# Tuning a minibinder against nitrate reductase

The target is nitrate reductase from Pseudomonadota, possibly a single domain of it.

Target sequence: MGSFRRDASHLASMERVKAITRERFELDEDMPLMVTEVACASPGCPPLETVVVFWTTPDTRHQFKVFKPLDQVDEDDVPFRWMKPALVVPEGYGCDCC

Starting binder: SEEEARRRLAYLEAAQRVVRRRMEEVLERYGPDDEEELEKFSVEILRMYPPEFTSHLWLVIMRAREEYRRRHQ

Structure prediction before any mutation:
């Protein structure tokens, strides 16, 4: 029931972006990391964007968006390592997925 | 509201111009590889703006640095 239309290509893209992110920001395997793709449902709104969220502590959420579909994200789309502290988002700040 | 969205877009565009100019000044002073100074700048400048702008503003920072590197390789 929890598995839907995830195919091998989508999962591979997700794992690739996660791997790039972990390497870029020196994240251990046990650090929480989420990668999601947000789609516009309107017929005239084709853009998909990729949202990446990770926590370095329970209270420190980092977030960045790539204005590309998940399968089009590459290494050059991920912020530079020294930007890591600049990506911190205050807890409780608005829903980014909406 | 449409008016609120328009004001927010104008604010974002102004923020992008400020971030771009300040980043260019940082690059001229410290170069594109002084990661300590670039980190300090990025933390300070992005904290001046709503977190919803962060992704738009770090793109400006990245593009400015890459353009600088190409011109000064």
């Amino acid at each position: 029931m929890g598995s839907f239309r995830r195919d091998a290509s989508h999962l591979a893209s997700m794992e690739r972006v996660k791997a790039i992110t972990r390497e870029r920001f020196e994240l251990d395997e046990d650090m929480p990391l989420m990668v999601t793709e947000v789609a516009c449902a309107s017929p005239g709104c084709p853009p998909l964007e990729t949202v990446v969220v990770f926590w370095t502590t329970p209270d420190t959420r980092h977030q960045f968006k790539v204005f590309k579909p998940l399968d089009q994200v590459d290494e050059d789309d991920v912020p530079f390592r020294w930007m890591k502290p600049a990506l911190v988002v205050p807890e409780g700040y608005g829903c980014d997925c909406c | 509201s449409e008016e609120e969205a328009r004001r927010r877009l104008a604010y974002l565009e102004a923020a992008q111009r400020v971030v771009r100019r300040r980043m260019e000044e940082v690059l001229e002073r410290y170069g594109p590889d002084d990661e300590e100074e670039l980190e300090k700048f990025s933390v300070e400048i992005l904290r001046m703006y709503p977190p919803e702008f962060t992704s738009h503003l770090w793109l400006v920072i990245m593009r400015a640095r890459e353009e600088y590197r190409r011109r000064h390789q």

Every structure and binding outcome here is a computer prediction, and none has been measured in the lab.

## Trial 1: V43L

V43L, in the binder's second helix, is predicted to diminish binding relative to the starting design. The valine rests against the target's P85 and A86, while the leucine variant cannot be placed on the target with confidence. Leucine is only one carbon larger but branches differently, so this spot may be sensitive to shape.

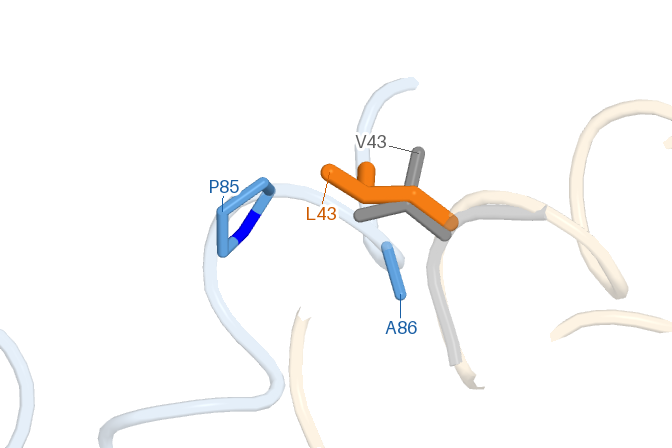
V43L overlaid on the earlier design's pose near target P85 and A86, with the old side chain gray, the new one orange and target residues blue. Only one of the repeated predictions is pictured each time, with dashes for its possible hydrogen bonds; the description keeps to bonds found in a majority of the models.

## Trial 2: T54W

T54W, in the third helix, scores below the starting design. The threonine only grazes target A86 and L87, and with tryptophan no reliable binding pose emerges. A light contact does not guarantee spare room, and the large indole ring may simply not fit.

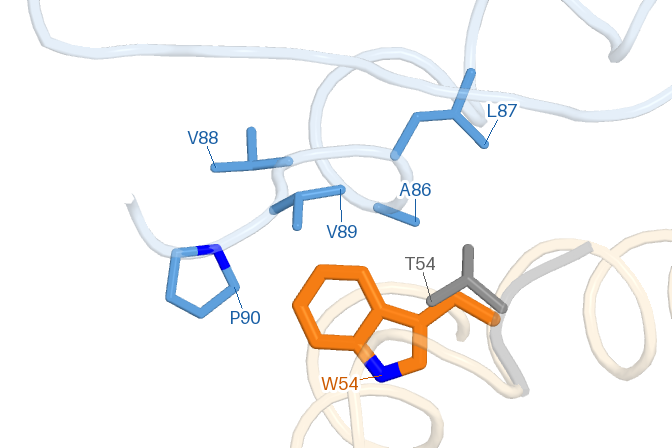
T54W overlaid on the earlier design's pose, with target residues A86 through P90.

## Trial 3: M62L+E66D

With M62L+E66D, both in the third helix, predicted affinity falls. In the starting design, M62 lies against target P79, F80 and M83, and the binder's E66 also touches F80. The variant's placement is uncertain. Both changes keep the side chain's character while shortening its reach, and either could be responsible.

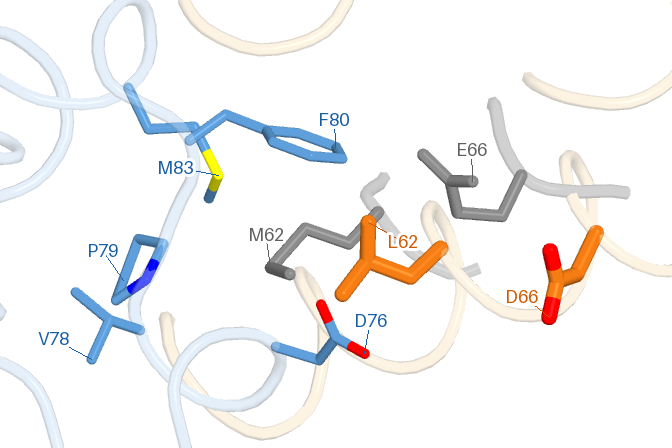
M62L+E66D with target D76, V78, P79, F80 and M83.

## Trial 4: S55W

The S55W variant is predicted to bind more weakly than the starting design. This third-helix serine sits against target K65 and forms a hydrogen bond to its backbone. Tryptophan removes the hydroxyl and adds considerable bulk where the chains come close, which may explain why the variant has no dependable pose.

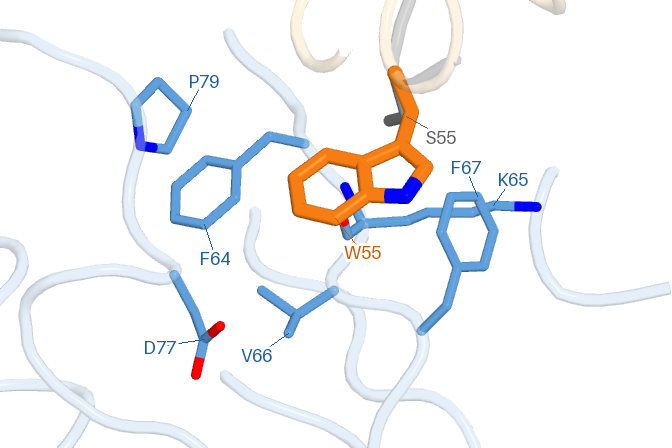
S55W overlaid on the earlier design's pose, with target F64 through F67, D77 and P79.

## Trial 5: M62E

M62E is predicted to diminish binding, so the starting design remains the current lead. Methionine meets a hydrophobic patch made of target P79, F80 and M83, whereas the glutamate variant yields no trustworthy complex. Burying a charge there would probably mean stripping away its water with little in return.

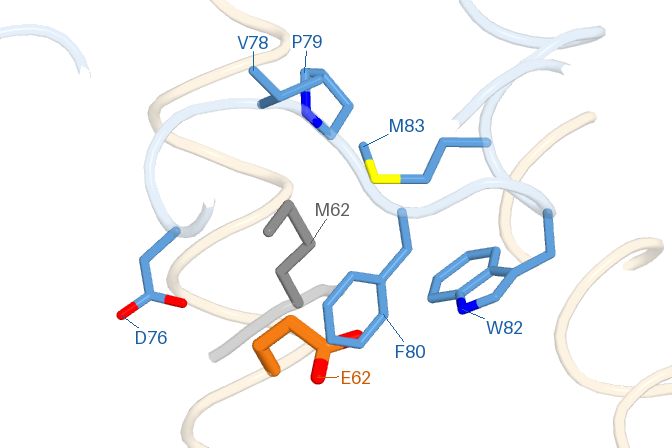
M62E with target D76, V78, P79, F80, W82 and M83.

## Trial 6: R65F

With R65F, in the third helix, predicted affinity rises sharply, and this variant becomes the current lead. Arginine touches target F80, while phenylalanine reaches both F80 and W82. Elsewhere, binder S42 loses contact with target W82, and binder V43 with target A86. The likely explanation for the gain is that an uncharged, hydrophobic side chain suits this aromatic surface better than a charged one.

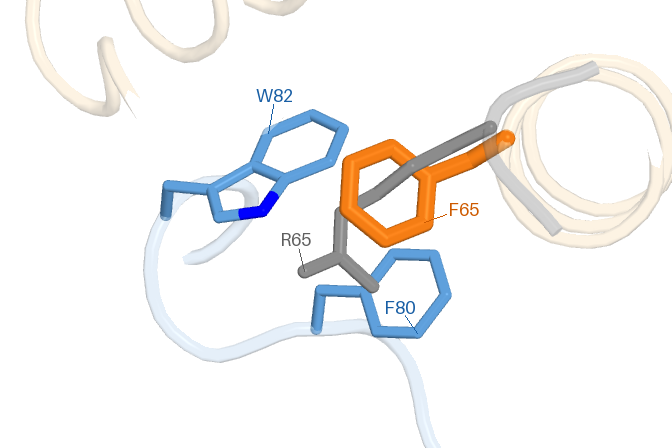
R65F with target F80 and W82.

## Trial 7: S55I

S55I scores far below the current lead. Isoleucine keeps serine's contacts with target K65 and F67 but cannot make its hydrogen bond to the K65 backbone. Binder S42 and V43 regain the contacts lost in trial 6, and binder W58 parts from target L87. Since tryptophan also scores lower here, the position seems to need serine's hydroxyl, its small size, or both.

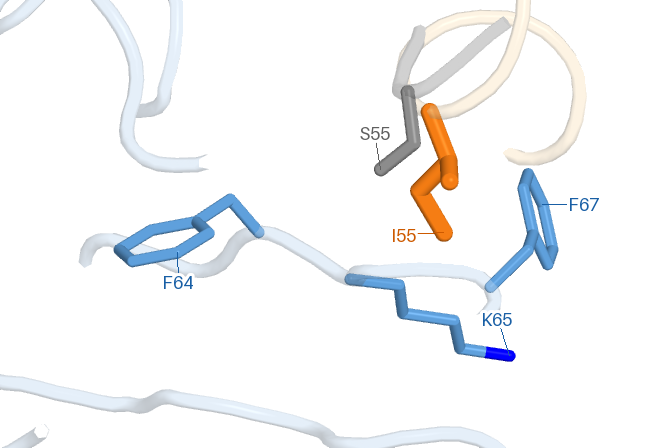
S55I with target F64, K65 and F67.

## Trial 8: L46A

L46A, in the second helix, is predicted to boost binding and joins R65F in the current lead. Alanine touches target A86 just as leucine does, and the binder's V43 now reaches A86 too. Trimming the side chain may let the helix settle more comfortably against the target.

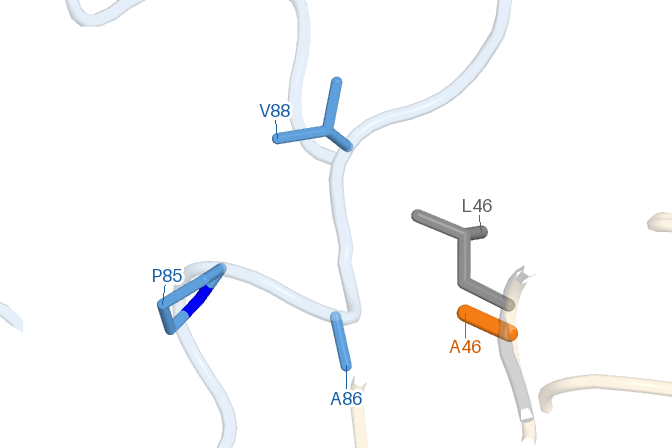
L46A with target P85, A86 and V88.

## Trial 9: T54I

T54I leaves predicted affinity about the same and is not kept. In this background, neither threonine nor isoleucine makes a consistent target contact. Binder S42 picks up target W82, while binder I61 loses target M83. Isoleucine is much closer to threonine in shape than tryptophan is, which may be why it is tolerated, although trial 2 uses a different background.

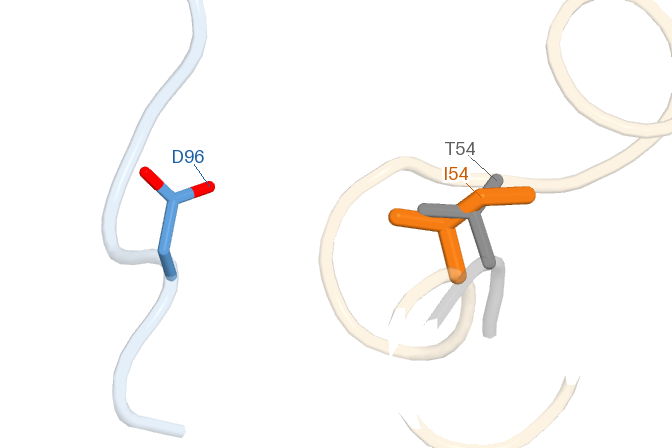
T54I with target D96.

## Trial 10: E35V

E35V, in the second helix, scores about level with the current lead, which stays in place. Valine gives up glutamate's salt bridge to target R81 but still touches target W82, and binder S42 gains contacts with target W82 and M83. The salt bridge may be worth little, as is common near water, or the new packing may offset its loss.

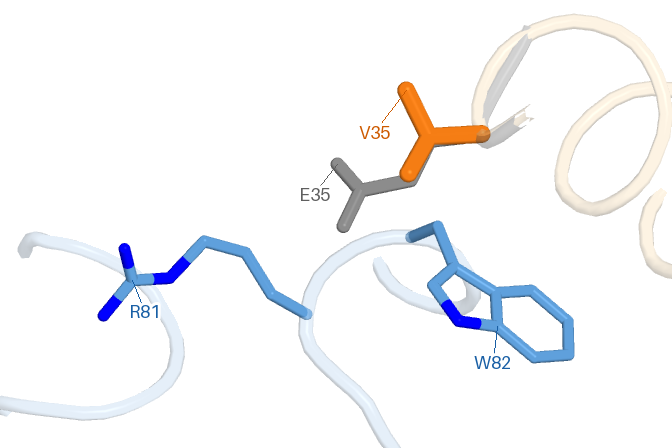
E35V with target R81 and W82.

## Trial 11: E35D+F65M

E35D+F65M is predicted to bind about as tightly as the current lead, and neither change is carried forward. Aspartate stays against target W82 without the salt bridge to R81. Methionine keeps target F80 but does not reach W82.

Elsewhere, binder S42 gains target W82, binder I61 and M62 lose target M83 and P79 respectively, and binder E66 no longer sits near the like charge of target D76. With the caution due to a paired change, position 65 appears to need hydrophobic character more than a ring.

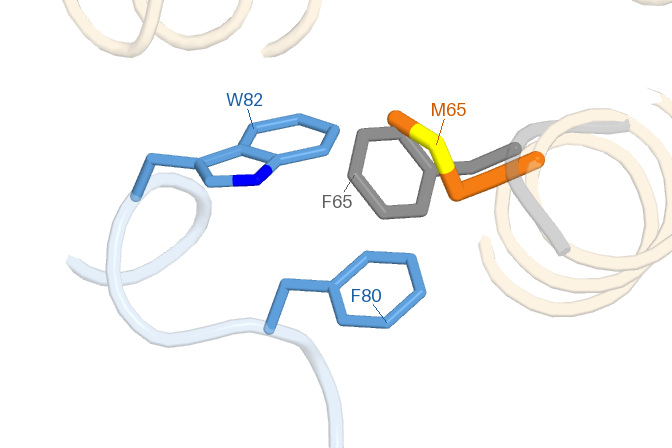
F65M with target F80 and W82.

## Trial 12: S42L

With S42L, in the second helix, predicted affinity falls steeply. Serine only skims target W82, M83 and A86, whereas leucine presses against them all, and binder M62 gains target D77. However, binder E39 loses target W82, and binder V43 loses target P85 and A86. The larger side chain may act as a wedge, making its own contacts at the expense of its neighbours'.

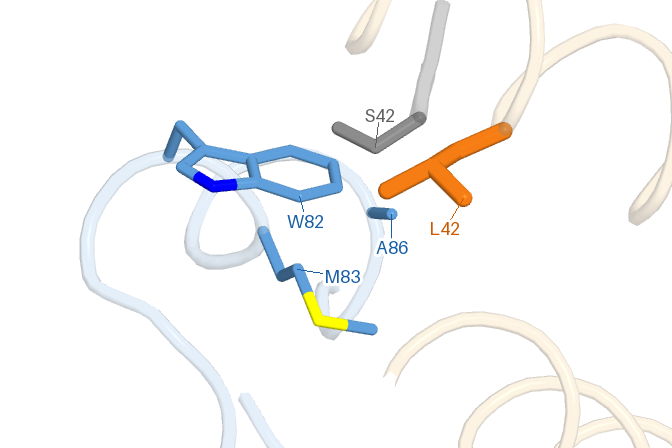
S42L with target W82, M83 and A86.

## Trial 13: E13R+F65Y

E13R+F65Y makes little difference to predicted binding, so the current lead stands. Position 13, in the binder's first helix, has no lasting contact with the target in either form. Tyrosine lies against target F80 and W82 as phenylalanine does, consistent with a site that accepts several large, uncharged side chains.

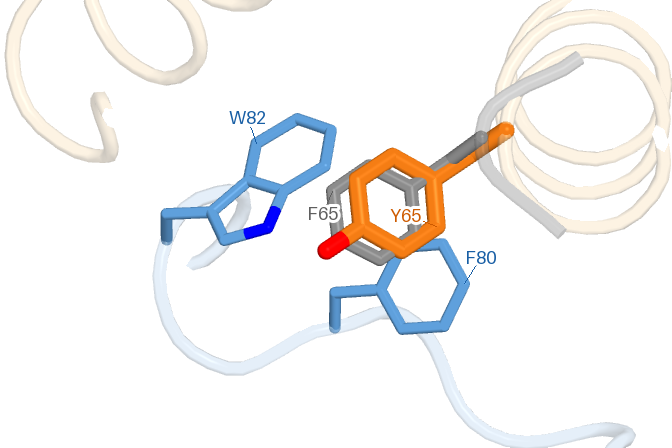
F65Y with target F80 and W82.

## Trial 14: L38V

L38V, in the second helix, scores about the same as the current lead and is set aside. Both side chains touch target W82, and binder E66 gains a contact with target F80. A smaller hydrophobic residue seems sufficient beside this part of the tryptophan.

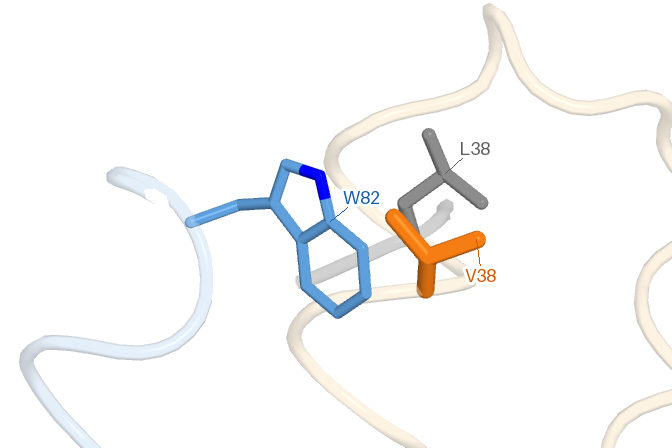
L38V with target W82.

## Trial 15: L38M+E66W

With L38M+E66W, predicted affinity holds roughly steady, and the current lead is unchanged. Methionine preserves the contact with target W82, which binder S42 now touches as well. Tryptophan replaces a negative charge near target D76 and lies against D76 and F80. Removing a repulsion while adding packing looks helpful, so the contacts do not explain the flat result.

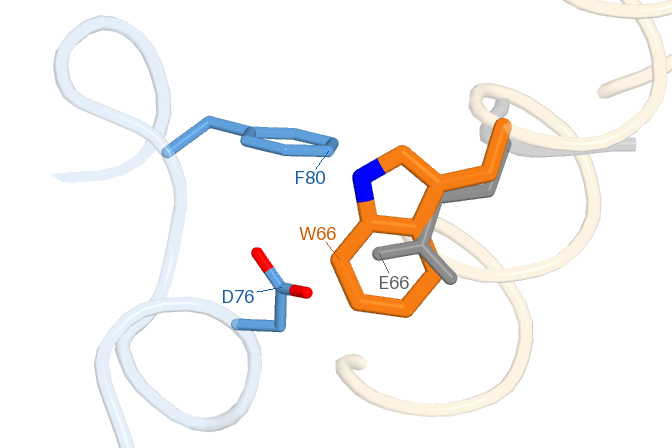
E66W with target D76 and F80.

## Trial 16: E35F+P51V

E35F+P51V scores on a par with the current lead and is not adopted. Phenylalanine retains the contact with target W82 and gives up the salt bridge to R81. In the third helix, valine keeps proline's contact with target Y93 and adds V89. Every residue tried at binder position 35 touches W82, which may matter more than its charge.

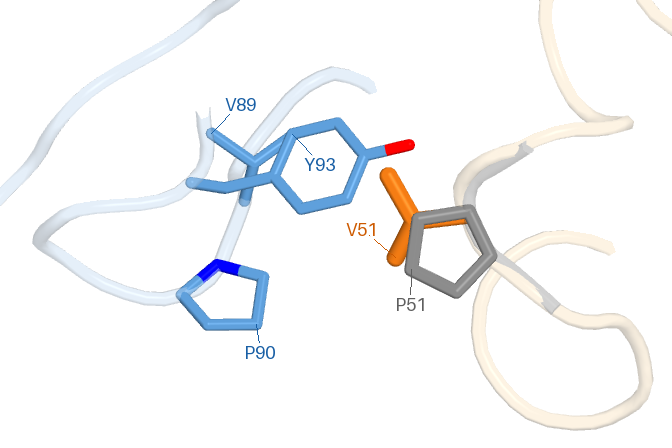
P51V with target V89, P90 and Y93.

## Trial 17: E52R+W58L

E52R+W58L, both in the third helix, is predicted to bind more tightly and becomes the current lead. Where glutamate only brushes target Y93, arginine lies against target D96 and forms a hydrogen bond to the backbone of C97. Leucine keeps tryptophan's contacts with target M83 and A86 but lets go of L87.

Binder P51 also gains target P90, binder H56 gains target C98, and binder E66 is no longer close to target D76. A positive side chain plausibly suits the target's acidic tail, and a smaller residue at 58 may ease the fit. Neither change is tested alone, so the credit belongs to the pair.

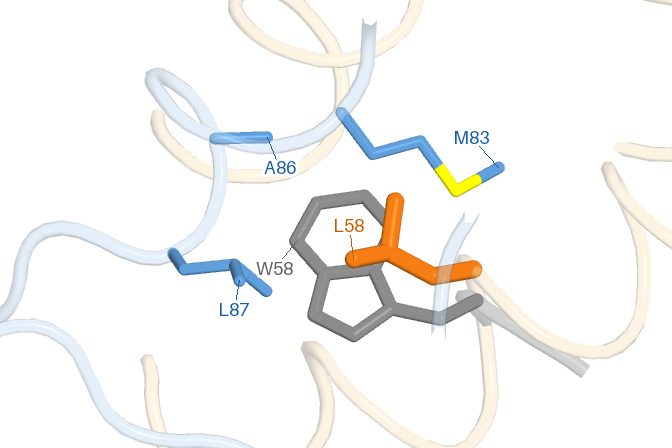
W58L with target M83, A86 and L87.

## Trial 18: R47Y

R47Y, in the second helix, leaves predicted binding essentially unchanged and is not retained. Arginine donates a hydrogen bond to the backbone of target P85, while tyrosine makes no persistent target contact. That bond seems to contribute little, perhaps because holding a long, flexible side chain still has a cost of its own.

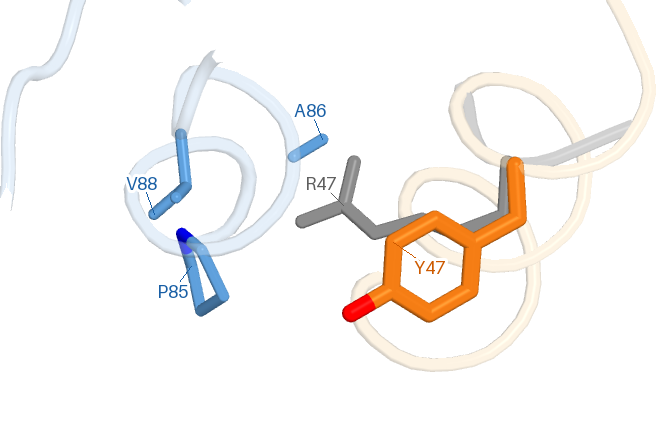
R47Y with target P85, A86 and V88.

## Trial 19: R63E

R63E scores about even with the current lead, so arginine stays. Neither residue at this third-helix position engages the target consistently, which probably explains why even reversing the charge has so little effect.

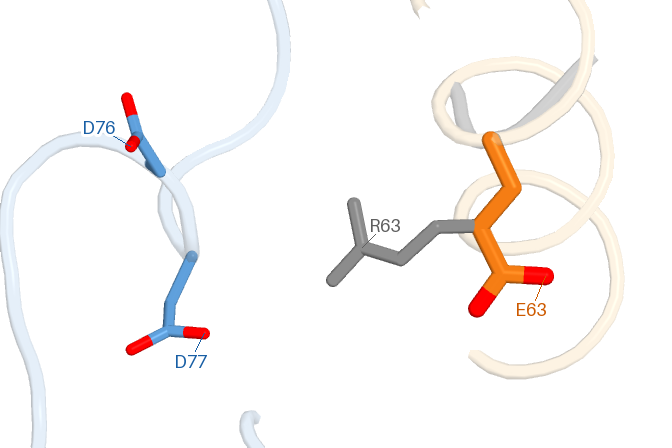
R63E with target D76 and D77.

## The final design

The best design overall is the one from trial 17, carrying L46A+E52R+W58L+R65F. It is predicted to bind far more tightly than the starting design, and its interface is modelled with confidence.

Final binder: SEEEARRRLAYLEAAQRVVRRRMEEVLERYGPDDEEELEKFSVEIARMYPPRFTSHLLLVIMRAFEEYRRRHQ

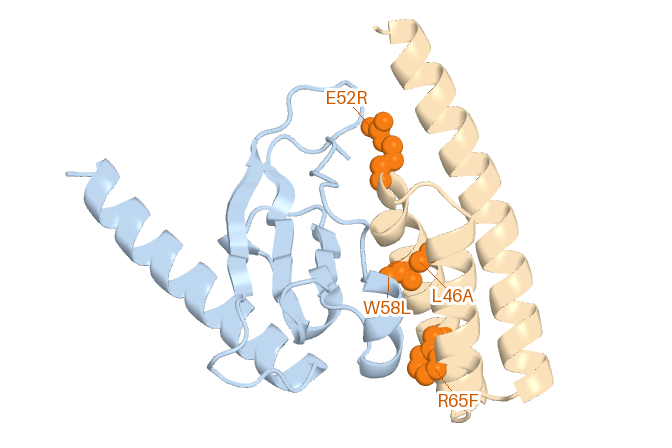
The final complex, with the target pale blue, the binder pale orange and side chains that differ from the start as orange spheres.

## What this target wants from a binder

The predictions favor a pair of helices covering the target's hydrophobic stretch from P79 to A86. The binder's third helix supplies L58, I61, M62 and F65, while its second lines target W82, P85 and A86 with E35, L38, E39, V43 and A46. The clearest preference is for a large, uncharged side chain at binder position 65: phenylalanine scores far above arginine, and methionine and tyrosine hold up in paired changes. Methionine is favored at 62, and compact residues at 42, 43 and 46, namely serine, valine and alanine.

Beyond that patch, the predictions favor serine at binder position 55, hydrogen bonded to the backbone of target K65. They also favor arginine at 52, reaching target D96 and C97, in combination with leucine at 58. Binder positions 13, 35, 38, 47, 51 and 63 appear tolerant of the replacements tried.

The changes to avoid, by these predictions, are added bulk at binder positions 42, 43 and 55, tryptophan at 54, a negative charge at 62, and shortening 62 and 66 together. Extra contacts alone do not reliably raise predicted affinity, and where the helices approach this target closely, a small side chain often scores best.